# Editing a minibinder against a Vibrio outer membrane barrel

A phenylalanine stands at the start of a strand, just past an arginine-bearing turn, on the flank of an outer membrane beta-barrel protein from Vibrio. It belongs to a largely hydrophobic surface that an 83-residue, three-helix minibinder is modelled to cover.

Target sequence: MRKISLFALMLVPLSANAFSPYNLGAQIGIGSIESSNSTVKGINGSFRVHPYLSAEAGYIEHGNVSAFNGDVDASSFYLAAKPTYPIGRFELHAKAGLNYYDASLSSANAWESGSQSGIGLVLGVGADLFLMRQLSIGASLQSFGMEVMDESARASSLTFNAHYHF

Starting binder: DEDEYEDEYTEEEMEEIEELLMELAAMAEEWEDKGGVDEEDIEKFMKVFKKVAKIAAKDDEDESELIDLLMKALYKAAKKILN

Predicted structure:
């Protein structure tokens, strides 16, 4: 395998007047599973494959909620297509993709406690505002499909984000 | 290179943006520390978030109006999630 130095990789995206195709960021907000709410947090990154289309990958903690006669703790890794539409310094976006979730249920009955992993749909919409060329803030409304002990559920969230673009 | 964005904000505006962003970060840390967010917490956060957005919009009436519209929609969404 050919070694690629960090300096060479950093030089390619930093061309003068170059488009800033990458971003890294964090999100925090509120969410719910089965009408029980929690604090949501995560990290993500995106790569712009086209002026109006990015790919986003991330990790999100949906939090701990009371549902399914117990306590649910859920998290997801996800990959989504992220079409975008620019309006001045704003960039509206939608997300569609898949998540690999892990959902754990703790019940009073130890035999009915357990965890489940699987694949679910990710959908979202949001808006980002560029404060500067390299810094945006924004908000997203997101929905992550999952199963908890073989029961279908959705983790919905409103998150606020900040992204560094390079 | 660096001159592409140096005059985007006055010194006073940049200081205000920095202070408001630090305030948002402090509120987010507070949410994690107490393990929850209620409607009052979200309202406070969104007011600060809106102030940052308004500074970035400057005198652009279309962007200011878009900010108002988006903030109303976000507040409605937050109330649905919390209730």
């Amino acid at each position: 395998m050919r070694k690629i130095s960090l300096f060479a990789l950093m030089l390619v995206p930093l061309s003068a007047n170059a488009f800033s195709p990458y971003n890294l960021g964090a999100q925090i907000g509120i969410g719910s599973i089965e009408s029980s709410n929690s604090t949501v947090k995560g990290i993500n990154g995106s790569f712009r494959v086209h002026p109006y289309l990015s790919a986003e990958a991330g990790y999100i903690e949906h939090g701990n909620v009371s549902a399914f006669n117990g306590d649910v703790d859920a998290s997801s890794f996800y990959l989504a297509a992220k079409p975008t539409y620019p309006i001045g310094r704003f960039e509206l976006h939608a997300k569609a993709g898949l998540n690999y979730y892990d959902a754990s249920l703790s019940s009073a009955n130890a035999w009915e406690s357990g965890s489940q992993s699987g694949i679910g749909l990710v959908l979202g919409v949001g808006a980002d505002l560029f404060l500067m060329r390299q810094l945006s803030i924004g908000a997203s409304l997101q929905s992550f499909g999952m199963e908890v002990m073989d029961e279908s559920a959705r983790a919905s969230s409103l998150t606020f984000n900040a992204h560094y673009h390079f | 290179d660096e001159d592409e964005y140096e005059d985007e904000y006055t010194e006073e505006e940049m200081e205000e943006i920095e202070e408001l962003l630090m305030e948002l970060a402090a509120m987010a840390e507070e949410w994690e520390d107490k393990g929850g967010v209620d409607e009052e917490d979200i309202e406070k956060f969104m007011k600060v978030f809106k102030k940052v957005a308004k500074i970035a919009a400057k005198d652009d009436e279309d962007e200011s109006e878009l900010i108002d519209l988006l903030m109303k929609a976000l507040y409605k969404a937050a109330k649905k999630i919390l209730n």

Every structure and effect here is computed, with nothing measured experimentally.

That phenylalanine, the target's F90, meets binder helix 3, while helix 2 lies over the target's I137 and F160, and helix 1 reaches its I28 and L131. Edits are always to the binder, and each trial starts from the parent sequence, the best design so far.

## Trial 1: Y5H and M14I

Y5, in the binder's N-terminal loop, grazes target R133, and M14 in helix 1 rests against target M132. Set against the parent sequence, this variant is a weaker predicted binder. H5 still grazes R133, but I14 loses M132, and binder E8 loses its salt bridge to target R89. The shorter, branched isoleucine may lack methionine's reach.

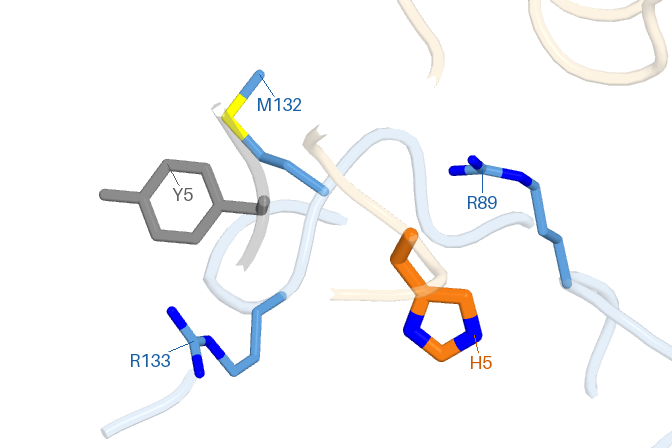
Y5H near target R89, M132 and R133, with the old binder laid onto the new pose, the old side chain gray, the new one orange and target residues blue. The close-ups each come from a single predicted structure, whose polar contacts are dashed; the text counts only contacts that most of the models share.

## Trial 2: Y5K and F49Y

Y5 changes again, along with F49, which lies in helix 2 against target I137, G138 and F160. Following these edits, predicted binding is reduced. K5 makes no steady contact. Y49 keeps the ring's partners and hydrogen-bonds to the backbone of target G138 and N161, while binder L21 loses target L131. Burying a hydroxyl may cost more than those bonds repay.

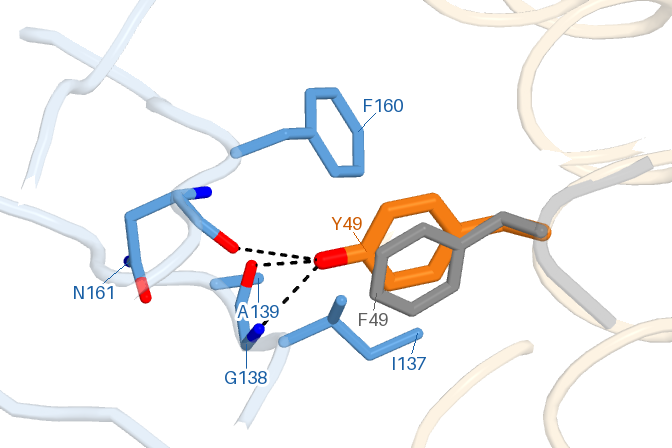
F49Y beside target I137, G138, F160 and N161.

## Trial 3: G36L and F49S

G36, in the loop after helix 1, brushes target T39, and F49 covers the patch around target F160. Modelled binding with these edits worsens sharply. L36 gains contact with target N37 and a backbone hydrogen bond to T39, but S49 touches nothing steadily. Replacing a large ring with serine probably leaves a hole in the hydrophobic interface.

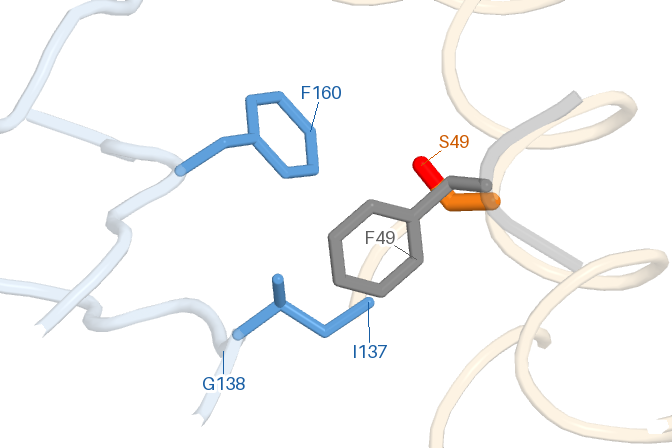
F49S beside target I137, G138 and F160.

## Trial 4: Y9Q and A77Q

Y9, in the N-terminal loop, hydrogen-bonds to target R89 and the backbone of target L131; A77 in helix 3 just reaches target L141. Relative to the parent sequence, the edits weaken the predicted association. Q9 keeps only the L131 bond, and Q77 lies against L141. Either losing the R89 bond or placing an amide against leucine could be responsible.

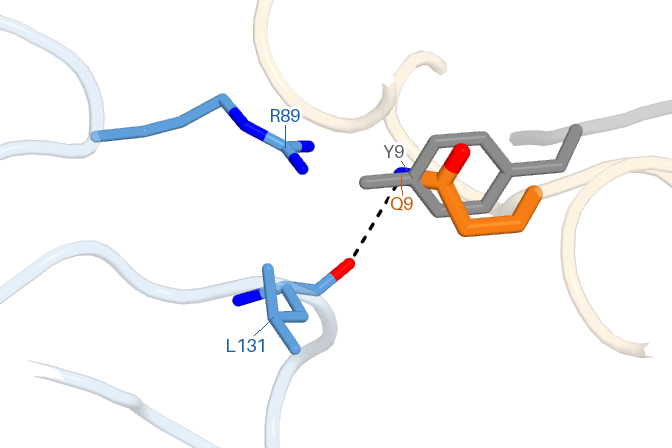
Y9Q with target R89 and L131.

## Trial 5: Y9F and E32D

Y9 loses its hydroxyl, and E32 in helix 1, which lies along target K41 and forms a salt bridge with it, is shortened. For this pair, the model expects binding to fall. F9 makes neither of tyrosine's hydrogen bonds, and D32 keeps the salt bridge without the packing. Both losses plausibly contribute.

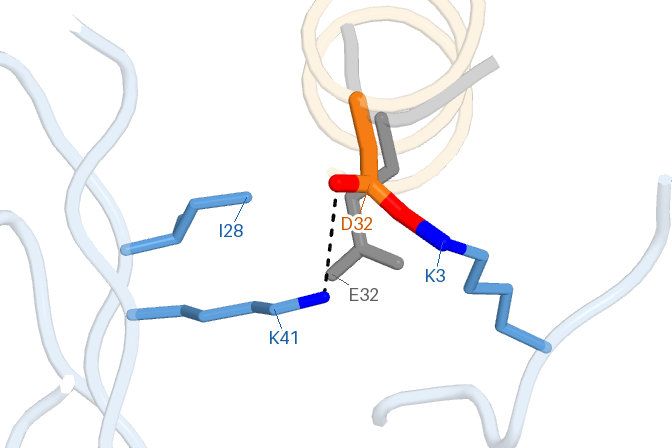
E32D with target I28 and K41.

## Trial 6: D3Y and E6M

D3 and E6 are acidic residues of the N-terminal loop with no steady target contact. The variant shows better predicted binding and becomes the parent sequence. Neither new side chain makes a steady contact, but binder E18 gains a hydrogen bond to target S5, and the backbone of binder A56 gains one to target R89. Removing charge from this very acidic tail may help it settle, though the contacts offer no direct explanation.

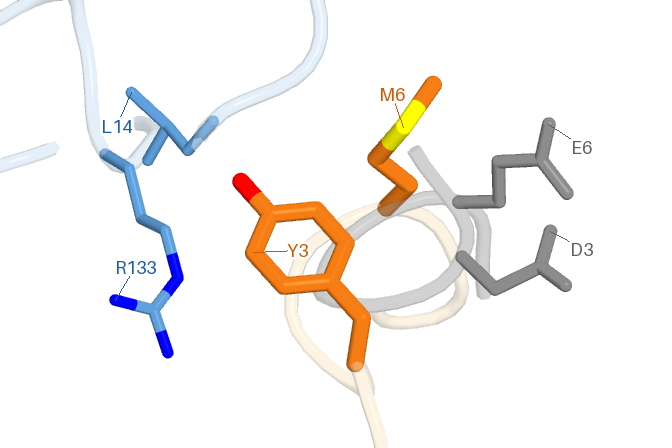
D3Y and E6M near target L14 and R133, with the old binder laid onto the new pose.

## Trial 7: I42Y and L70F

I42 in helix 2 sits against target I30, and L70 in helix 3 against target F90. Compared with the parent sequence, this variant is a much weaker predicted binder. Y42 loses I30, F70 trades F90 for target A127 and A139, and binder E63 stops packing against F90. The rings are probably too bulky for places that aliphatic side chains fit.

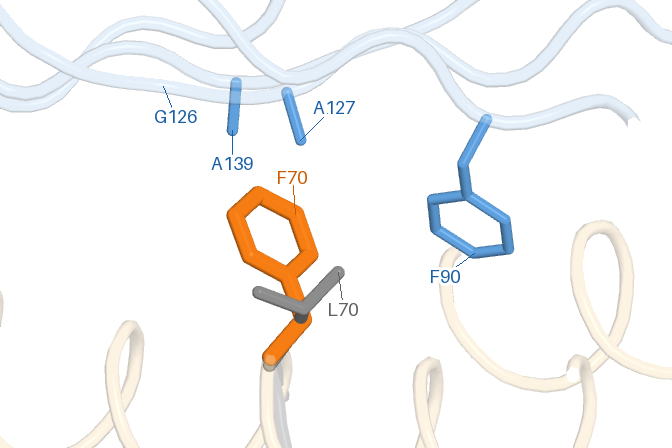
L70F among target F90, A127 and A139.

## Trial 8: E32M and A78L

E32 pairs with target K41, while A78 in helix 3 lightly touches target I30 and L158. After these edits, predicted binding is greatly reduced. M32 turns to target I28, L78 presses against L158, and binder L82 loses a backbone hydrogen bond to target N37. Leaving K41 could matter, as could crowding by leucine at the end of helix 3.

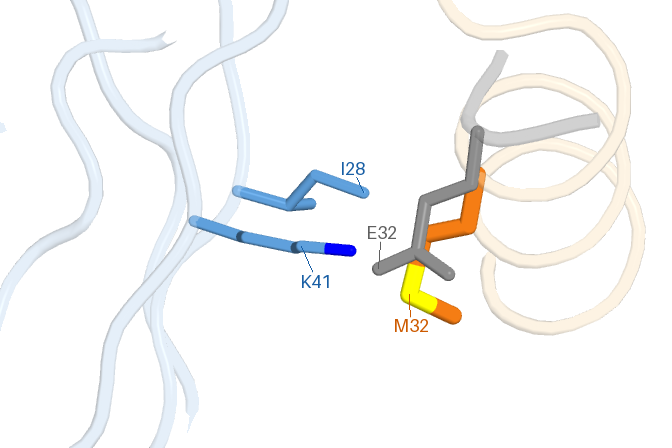
E32M with target I28 and K41.

## Trial 9: E15K and G35S

E15 in helix 1 has no steady target contact, and G35 in the following loop skims target T39. Predicted binding holds, and the edits are not kept. Neither new residue engages the target. Binder W31 gains contacts with target G29 and T39, while E32 loses its salt bridge, which suggests that the bridge is dispensable or its loss is offset.

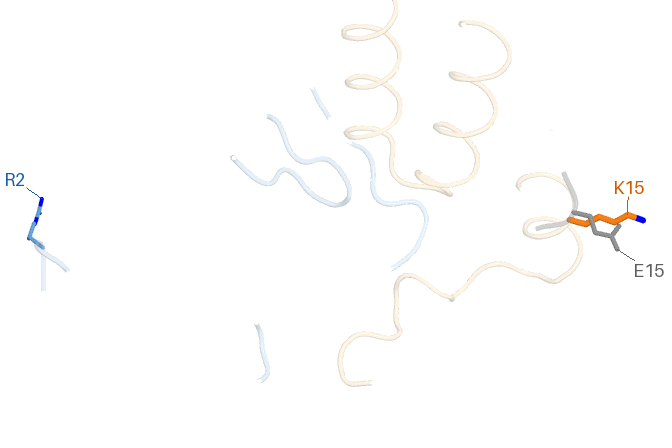
E15K near target R2.

## Trial 10: L21A and K58F

L21 in helix 1 nestles against target F7 and L131; K58, in the loop before helix 3, grazes target R89. Relative to the parent sequence, the edits greatly weaken the modelled association. A21 reaches neither partner, whereas F58 grazes R89 much as lysine does. The lost leucine packing is the likelier cause.

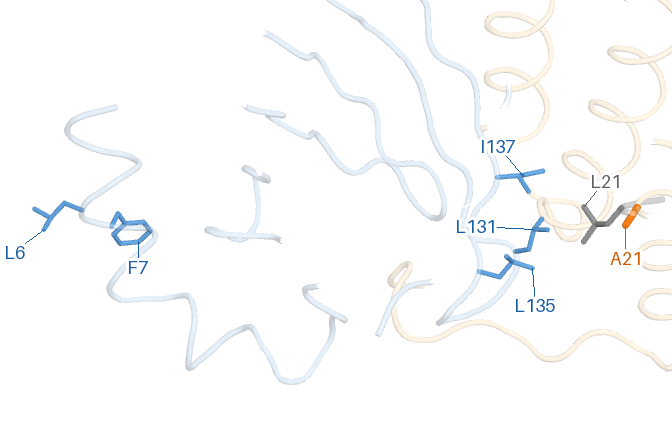
L21A with target F7, L131, L135 and I137.

## Trial 11: Y3A and L66F

Y3 has no steady target contact, and L66 in helix 3 leans on target F90. Here the model expects binding to fall. A3 is equally detached and F66 still meets F90, but binder E63 loses its hydrogen bond to the backbone of target R89. The larger ring may nudge the helix, although removing Y3 could also undo part of the earlier gain.

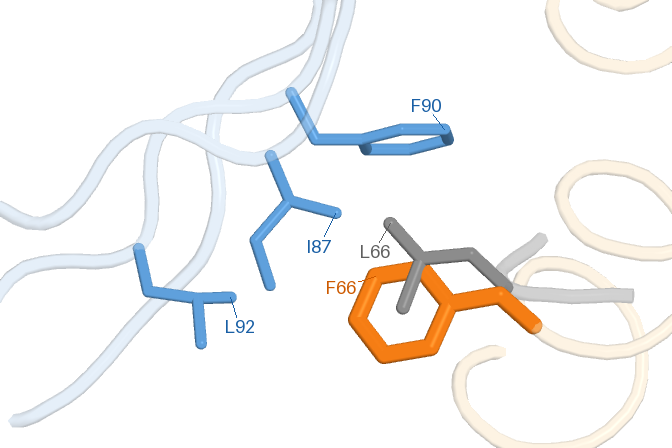
L66F beside target I87, F90 and L92.

## Trial 12: Y9W and I17V

Y9 bonds to target R89 and now both bonds to and lies against target L131, which I17 in helix 1 just touches. The variant shows poorer predicted binding. W9 keeps the packing without the hydrogen bonds, and V17 falls out of contact. Glutamine, phenylalanine and tryptophan at position 9 all lose the R89 bond, hinting that tyrosine's combination of reach and hydroxyl matters, though each comes with another edit.

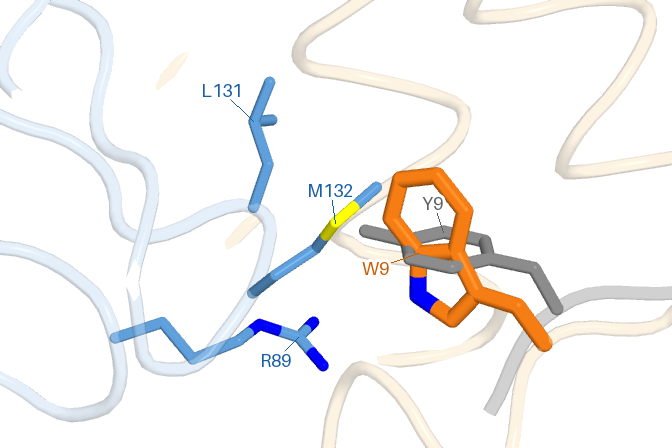
Y9W with target R89, L131 and M132.

## Trial 13: E8N and M22L

Neither E8 in the N-terminal loop nor M22 in helix 1 steadily contacts the target in this parent sequence. The variant is predicted to be an equivalent binder and is set aside. N8 and L22 also stay clear of the target. Binder E18 loses its bond to target S5, as in every trial since it appeared, so that bond seems fragile and inessential.

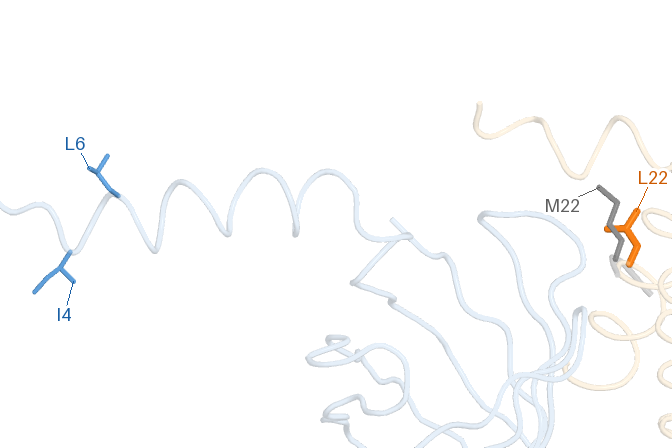
M22L near target I4 and L6.

## Trial 14: E18W and L21M

In helix 1, E18 bonds to target S5 and touches target F7, while L21 contacts target F7 and L131. Following these edits, predicted binding is reduced. W18 finds no steady partner, M21 shifts to target I137, and binder W31 moves from target I28 to G29. Like alanine, methionine gives up leucine's partners, suggesting that shape matters here as well as hydrophobicity.

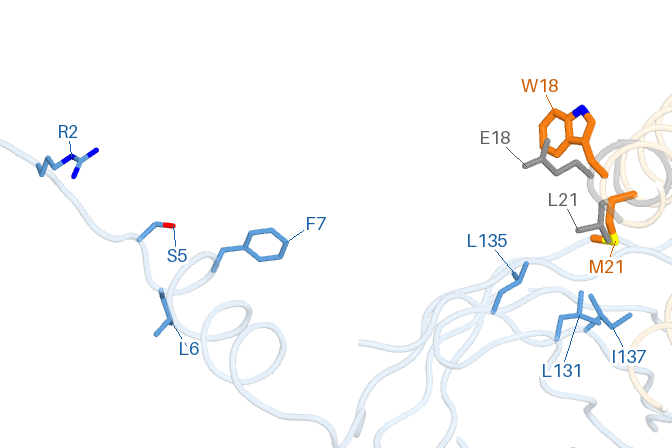
L21M and E18W with target S5, F7, L131 and I137.

## Trial 15: M14L and G36K

M14 rests against target M132, and G36 brushes target T39. Predicted binding with these edits improves, and the variant becomes the parent sequence. L14 only grazes M132, but the backbone of K36 hydrogen-bonds to T39, and binder W31 adds packing against target G29 and F160 and its own backbone bond to T39. A better-seated loop is a plausible reason. Leucine at 36 makes the same bond in trial 3, where F49S may mask any benefit.

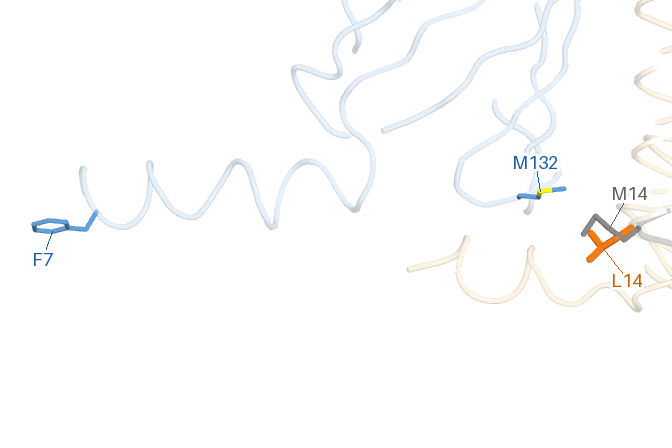
M14L beside target F7 and M132.

## Trial 16: T10S and I17M

T10, just before helix 1, has no steady target contact, and I17 sits at the edge of target L131. Relative to the parent sequence, the edits leave the predicted association about the same and are dropped. S10 stays free, M17 reaches L131 more fully, and binder E63 loses its bond to the backbone of target R89. The gain and loss may cancel.

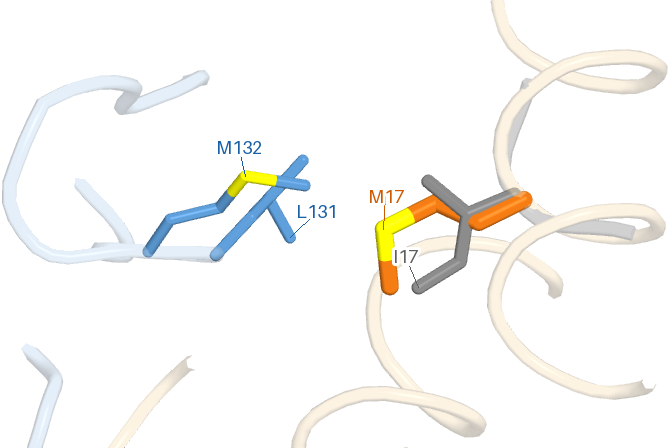
I17M beside target L131 and M132.

## Trial 17: D7P and I67V

D7 in the N-terminal loop makes no steady contact, and I67 in helix 3 touches target F90. For this pair, the model expects binding to hold, and the parent sequence stays. P7 remains free and V67 still meets F90, so isoleucine's extra carbon appears unnecessary.

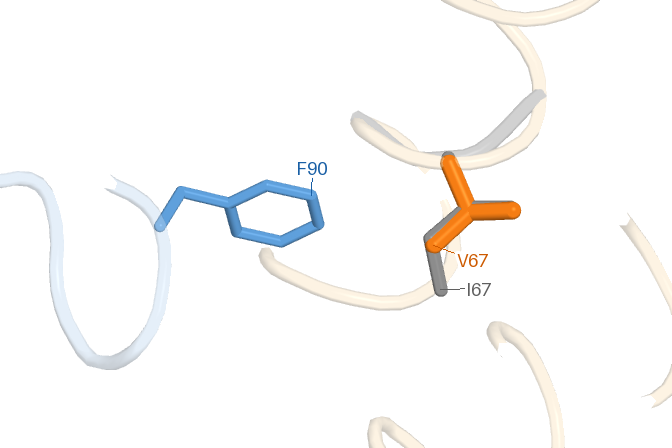
I67V against target F90.

## Trial 18: D7P and W31M

D7P returns alongside an edit to W31, which spans target I28, G29 and F160 from helix 1 and bonds through its backbone to target T39. The variant shows essentially unchanged predicted binding and is not adopted. P7 is again free. M31 keeps all but the F160 contact, and binder L82 gains target N37. A flexible hydrophobic side chain apparently suffices here.

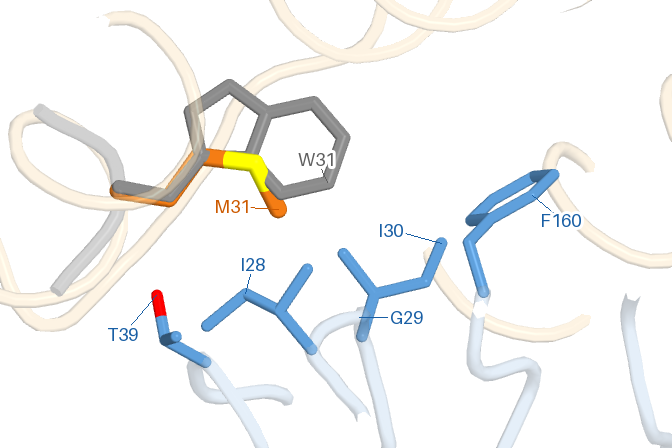
W31M among target I28, G29, T39 and F160.

## What the predictions favor

The best design comes from trial 15 and carries D3Y, E6M, M14L and G36K. It is predicted to bind far better than the starting binder, with a confidently modelled interface in which M6 now lies against target M132.

Final binder: DEYEYMDEYTEEELEEIEELLMELAAMAEEWEDKGKVDEEDIEKFMKVFKKVAKIAAKDDEDESELIDLLMKALYKAAKKILN

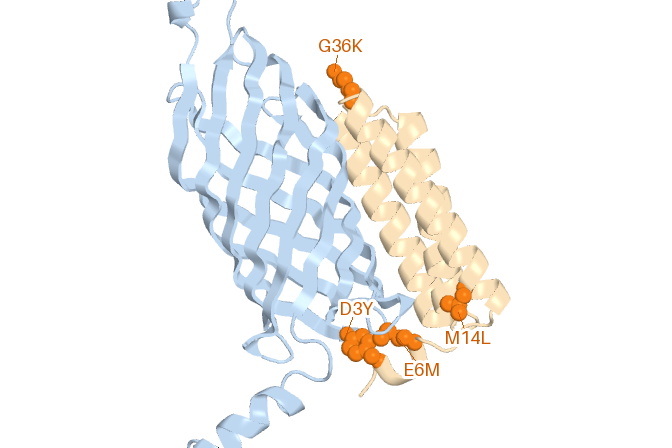
The final complex, with the target pale blue, the binder pale orange and side chains that differ from the start shown as orange spheres.

Because the edits come in pairs, preferences at single positions remain inferences. The predictions favor a closely fitted hydrophobic face: binder F45, M46 and F49 over target F160, with phenylalanine at 49; binder L21 against target L131; and binder V37, I42, I81 and L82 around target I30. Target F90 suits aliphatic partners, with leucine at binder positions 66 and 70 and isoleucine or valine at 67. Position 31 accepts tryptophan or methionine against target I28.

At the rim, the model prefers binder Y9 bonding to the backbone of target L131, binder E32 alongside target K41, and backbone hydrogen bonds from the loop around binder K36 to target T39. A less acidic N-terminal tail also appears helpful. The changes to avoid are shrinking binder L21 or F49, adding a hydroxyl at 49, and forcing more bulk into positions 42, 66, 70 or 78.